# Designing a minibinder against MntR

The target is the archaeal transcriptional regulator MntR.

Target sequence: MTKATEEEYLRVIYYLKNQKGLVRTSDLADYLKISKAGVSEMMQSLSSRGLVKIQSYSPVNLTKKGLILARKMTFKHRVLETFLSKKLGFPENKIHEEASLLEHAASDEMINKLYSFLGKPKKDPHGKPIVPLK

Starting binder: MKILKKLFNPEAAKEMTEEELREAAKIILEPLAGNKESDKDAKGQVLYNLMAVFLLRSGEEFSEKRLKRYRKGGKELKKYIKEYEDDDDDD

Predicted structure:
């Protein structure tokens, strides 16, 4: 499992929690289009690293450390989606995947500069809030 | 492919217009459907270089660390261009 995969899981957990309030591993498997076994393996890895808390038949929860990283990755993702759409003209159905490729490679510094370059947008192309970190 | 080759060189990339940068992005979009895992790595590097060029044009200066990353991206871009050209020629 790569670091990029872990960061994607954290971002998705955070997103789904905001949408549904409770996130189960089945929700992750459905959203990410992967097997339940693959989700279980990743959840164990994230838990061993202090990023999530898991219990049998219970919702997945982010730890404080996991939440900080999830919020950071969410900010980076939405800034990148705005760049791809607004400056590069990527169609809406392509920006999510492309932003996912960039979010793991771009440094926090580069993302903050890009955010300022874009005019500190308040919403991404999907209408989701872009909330900078302190 | 002339537009993509400008992305290999930071000095040439600084002179690219926004229209040229969007044109380069369109070329990347065309080979993306059904791409291999290695193509995703190359695509990620090309997208990184496009982002970097927009920042360079806005007056940002690149550190030696960023220039190294940019030059690595240029190598991945050359590989991507060759595969695209070979695919057209081997039709």
């Amino acid at each position: 499992m790569t670091k990029a995969t872990e960061e994607e899981y954290l971002r998705v957990i955070y997103y789904l929690k905001n949408q549904k309030g409770l996130v189960r591993t089945s929700d992750l498997a459905d959203y990410l289009k992967i097997s339940k076994a693959g989700v279980s393996e990743m959840m164990q890895s994230l838990s061993s690293r202090g990023l999530v808390k898991i219990q049998s038949y219970s919702p997945v929860n982010l730890t404080k450390k996991g939440l900080i990283l999830a919020r950071k990755m969410t900010f980076k993702h939405r800034v990148l989606e705005t760049f791809l759409s607004k400056k590069l003209g990527f169609p809406e159905n392509k920006i999510h995947e492309e932003a996912s490729l960039l979010e793991h490679a771009a440094s926090d510094e580069m993302i903050n500069k890009l955010y300022s370059f874009l005019g500190k947008p308040k919403k991404d192309p999907h209408g989701k809030p872009i909330v900078p970190l302190k | 492919m002339k537009i993509l080759k400008k992305l290999f060189n930071p000095e040439a990339a600084k002179e690219m217009t926004e229209e040229e940068l969007r044109e380069a992005a369109k070329i990347i979009l065309e080979p993306l459907a059904g791409n291999k895992e290695s193509d995703k790595d190359a695509k990620g590097q090309v997208l990184y270089n496009l982002m970097a060029v927009f920042l360079l044009r806005s007056g940002e200066e690149f550190s030696e660390k960023r220039l190294k990353r940019y030059r690595k991206g240029g190598k991945e871009l050359k590989k991507y261009i060759k595969e695209y050209e070979d695919d057209d020629d081997d039709d």

All structures and changes in binding described here are predicted, not measured.

## Around target L88 and F117

Round 1 makes the binder mutation L55V, and the modelled interface deteriorates relative to the starting design, which is the first reference. L55, on binder helix 4, lies against target K113, L114 and F117, whereas the variant has no reliable bound pose. Valine is probably too short to fill this patch, and it suits a helix less well.

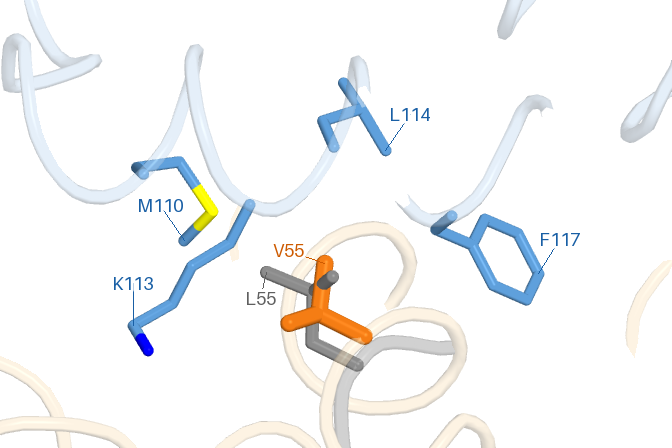
L55V beside target M110, K113, L114 and F117, with the old side chain gray, the new one orange and target residues blue. Dashes in these pictures mark polar contacts in a single prediction; some don't hold up in repeat predictions, and the text doesn't count them.

In round 2, L29M/F54L/R69H comes out behind in the prediction. Binder F54 rests on target F83, K87, L88 and F117, while binder L29 and R69 only graze target F90 and A105, respectively. The variant cannot be placed with confidence. Losing the broad aromatic ring is a plausible cause, though the mutations are not tested separately.

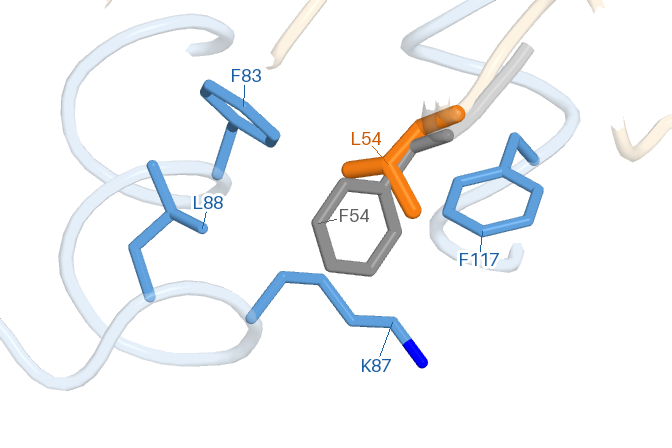
F54L with target F83, K87, L88 and F117.

Round 3 tries L32N/K43N/F54M, which ranks worse and also lacks a dependable pose. Binder L32 has no stable contact to lose, but K43 forms a salt bridge with target E98 that neutral asparagine cannot make. The ring at binder position 54 is gone again, so either loss could matter.

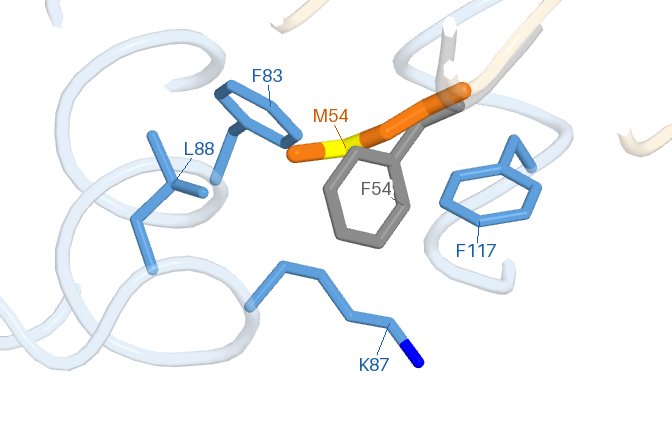
F54M, laid onto the earlier design's pose, with target F83, K87, L88 and F117.

With M51I in round 4, the prediction is about level, and the reference stays. At this helix 4 position, isoleucine meets target F83, M110 and L114 just as methionine does. Binder K43 and R66 lose some packing, with little apparent cost.

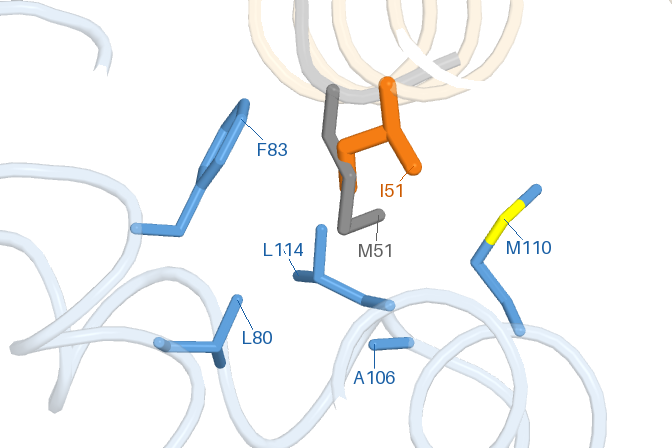
M51I among target L80, F83, A106, M110 and L114.

R22I, in round 5, is computed to be unfavorable. From binder helix 3, R22 lies along target K87 and L88, and the variant has no convincing pose. A long side chain with a polar tip may suit this partly charged edge better than a short, branched one.

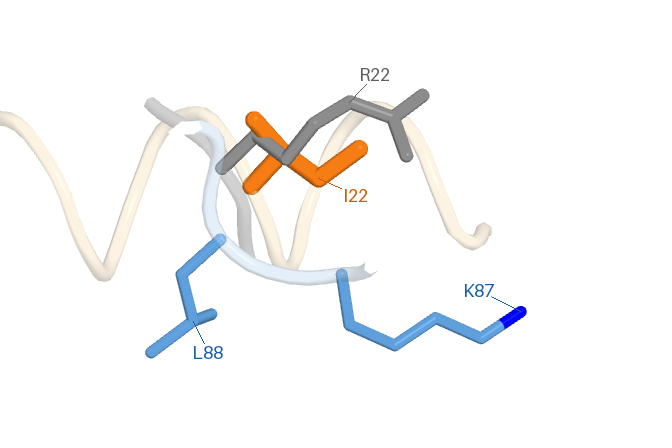
R22I next to target K87 and L88.

Round 6 combines A25G/L29F/E60L and is inferior by the score. Glycine removes the binder methyl group that touches target L88, phenylalanine adds bulk near target F90, and leucine cannot keep binder E60's salt bridge to target K113. No trustworthy pose emerges, and the cause cannot be narrowed down.

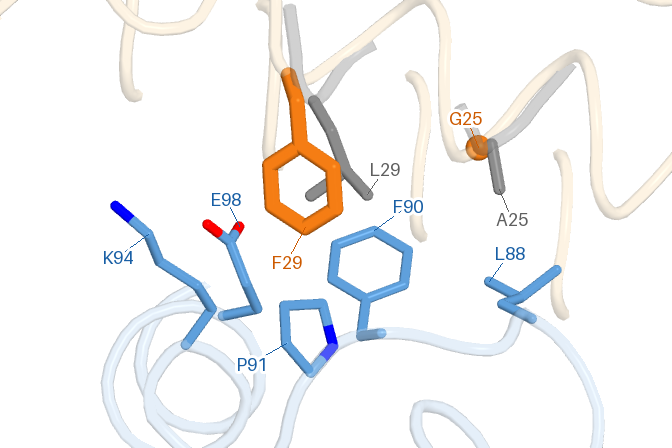
L29F and A25G near target L88, F90, P91, K94 and E98.

## From target E97 to K113

Round 7 introduces G44L, and the modelled interface improves. Glycine on binder helix 4 hardly reaches target L102, while leucine settles against target L101, L102 and A105. It likely fills a vacant hydrophobic space and may also steady the helix. The G44L design becomes the reference.

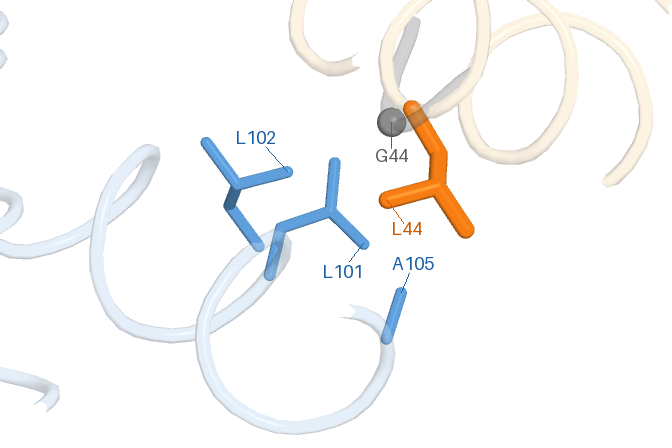
G44L against target L101, L102 and A105.

E60Y in round 8 ranks about the same and is not adopted. This binder loop residue gives up its salt bridge to target K113, still lies against that lysine, and gains a hydrogen bond to target E109. Binder L47 picks up target E98, but L44 loses target L101 and L55 loses target F117. The gains and losses seem to cancel.

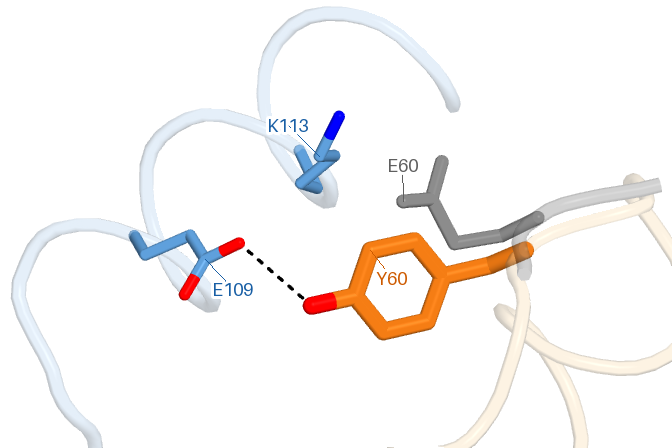
E60Y with target E109 and K113.

In round 9, K43R comes out ahead in the prediction. Lysine on binder helix 4 pairs with target E98, whereas arginine engages both E97 and E98, though it leaves target L101. Its broad, charged end probably suits the adjacent carboxylates. Other contacts appear too, including binder M51 with target A106. K43R joins G44L in the reference.

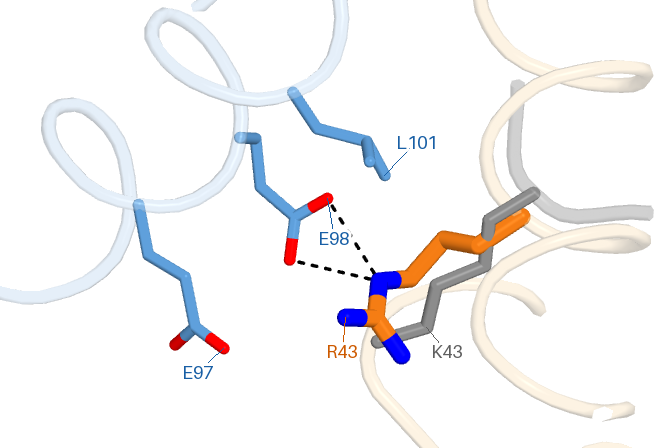
K43R with target E97, E98 and L101.

## Binder position 51 and the rim of the interface

Round 10 repeats M51I on this reference, and the modelled interface deteriorates sharply. Binder M51 now touches target L102 and A106 as well as F83, M110 and L114, and the isoleucine variant finds no reliable pose. The pocket may now fit methionine more closely than in round 4, leaving less tolerance for a branched side chain.

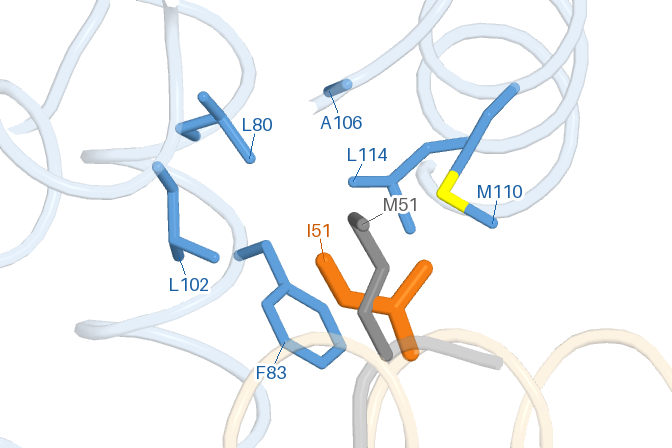
M51I among target L80, F83, L102, A106, M110 and L114.

D41E/M51I/E60Y, in round 11, ranks far worse. Binder position 41 makes no lasting contact either way. I51 keeps most of the pocket but misses target A106, and Y60 loses the salt bridge to target K113 without gaining a hydrogen bond. Round 10 shows that M51I alone can produce a large drop.

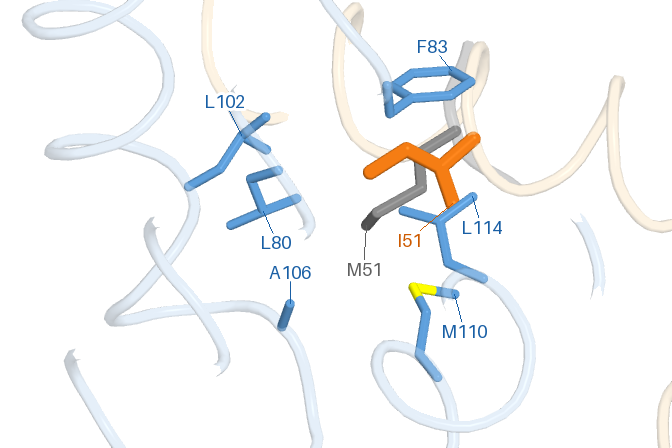
M51I with target L80, F83, L102, A106, M110 and L114.

Round 12 tests K40Y, which is computed to be unfavorable. Tyrosine on binder helix 4 makes fuller contact with target L101 than lysine does. However, binder I28 loses target F90, and binder L29 loses target P91 and K94. The ring may shift the binder, gaining locally at the expense of helix 3.

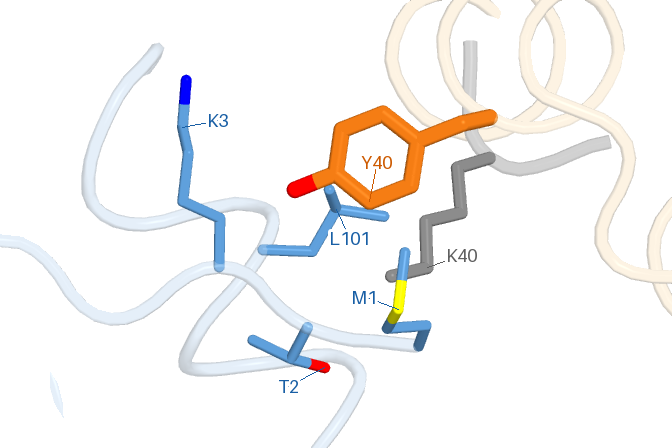
K40Y near target M1, T2, K3 and L101.

In round 13, N49H/A52L/E60Y is superior by the score. Binder position 49 has no persistent contact before or after. L52 packs against target M110, which alanine only brushes, and Y60 hydrogen-bonds to target E109 while lying on K113 and F117. Binder helix 3 gains a contact with target L88 but loses some with F90 and P91.

Fuller coverage from target M110 to F117 plausibly explains the gain. E60Y alone was neutral on an earlier reference, and no single mutation can be credited. All three enter the reference.

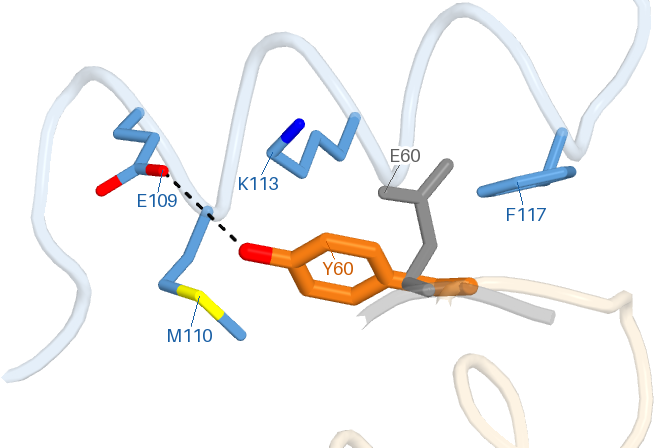
E60Y with target E109, M110, K113 and F117.

M51I on its own, in round 14, comes out behind in the prediction. Isoleucine touches target L102 but loses A106, while binder F54 trades target L114 for L88. Methionine's longer, unbranched chain seems to reach a part of the pocket that isoleucine cannot. This also fits the tie in round 4, when neither residue contacted target A106.

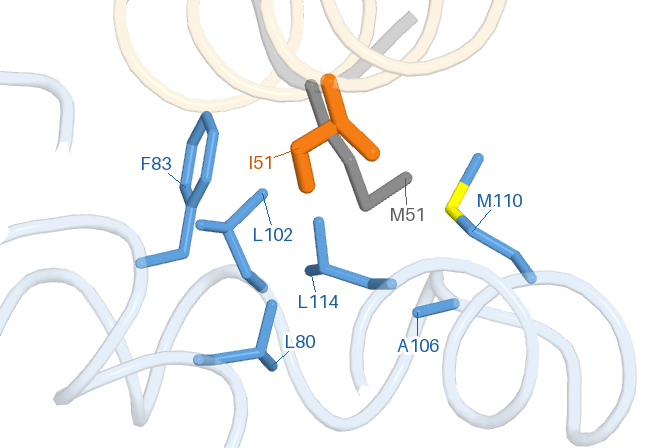
M51I surrounded by target L80, F83, L102, A106, M110 and L114.

Round 15 makes A33L/M51I/E85L, and the design ranks worse. In a binder loop, L33 gains packing on target F90 and a backbone hydrogen bond to target K94, while binder position 85 stays out of contact. I51 again misses target A106, and binder R22 loses its hold on target L88 and the K86 backbone. The new loop contacts apparently do not compensate.

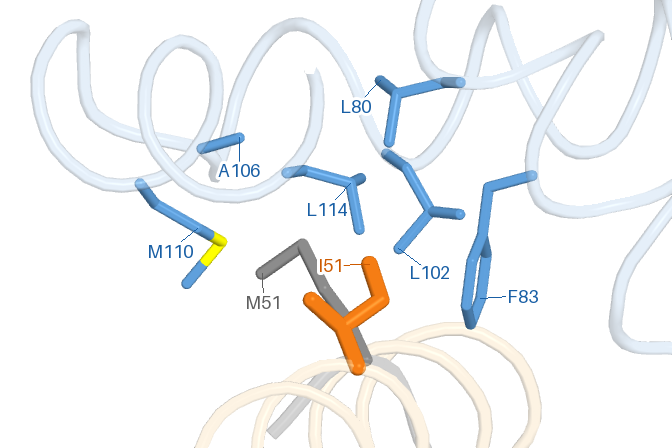
M51I beside target L80, F83, L102, A106, M110 and L114.

## Around target F90

With L47K in round 16, the modelled interface deteriorates greatly. L47, on binder helix 4, sits among target F90, E98 and L102, and the lysine variant has no credible pose. Although E98 offers an opposite charge, the site is largely hydrophobic, and burying a lysine there is probably costly.

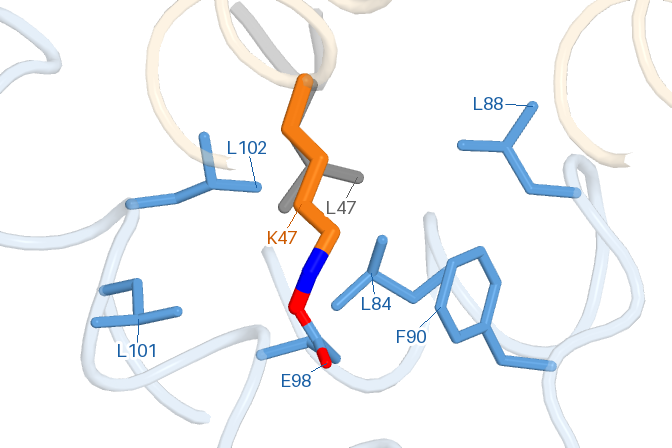
L47K among target L84, L88, F90, E98, L101 and L102.

L29V/M51I/F62L, in round 17, is far inferior by the score. Binder V29 keeps target F90 and adds L88, and binder position 62 makes no stable contact with either side chain. As in round 15, I51 loses target A106 and binder R22 loses target K86 and L88. The contacts do not explain why this drop is larger.

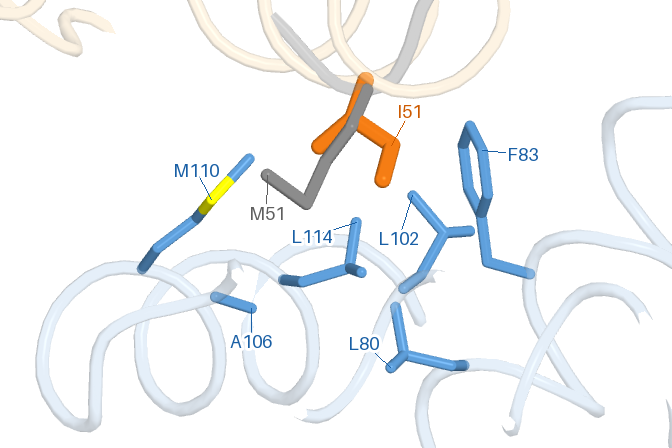
M51I within the pocket of target L80, F83, L102, A106, M110 and L114.

## The resulting design

The best design is the round 13 reference, which carries K43R/G44L/N49H/A52L/E60Y. It ranks far better than the start, and its interface is predicted with confidence.

Final binder: MKILKKLFNPEAAKEMTEEELREAAKIILEPLAGNKESDKDARLQVLYHLMLVFLLRSGYEFSEKRLKRYRKGGKELKKYIKEYEDDDDDD

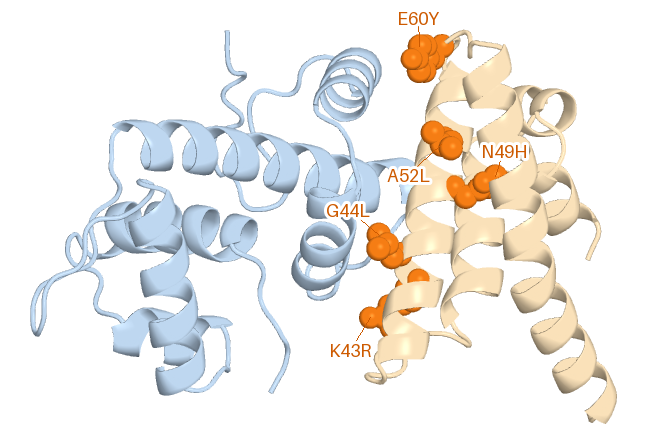
The whole final complex, with the target pale blue, the binder pale orange and side chains that differ from the start as orange spheres.

## What MntR wants from a binder

The predictions favor a hydrophobic face on binder helix 4. L44 and Y48 cover target L102, L47 sits between target F90 and L102, and L55 lies against target M110, K113, L114 and F117. Position 51 favors a long, flexible methionine that reaches target A106. F54 spans target F83 to F117 and looks worth keeping, although it was replaced only alongside other mutations.

Around this core, the predictions favor arginine at binder position 43, facing target E97 and E98, and keeping R22 beside target K86 and L88. Binder E18 and R66 pair with target K87 and E109, respectively. Binder L52 and Y60 extend the interface, but their benefit is seen only together and with H49.

The predictions argue against lysine at binder position 47, tyrosine at 40, and the β-branched replacements tried at 22 and 55. The same holds for isoleucine at 51 in designs carrying G44L and K43R, even though it is tolerated in the starting binder.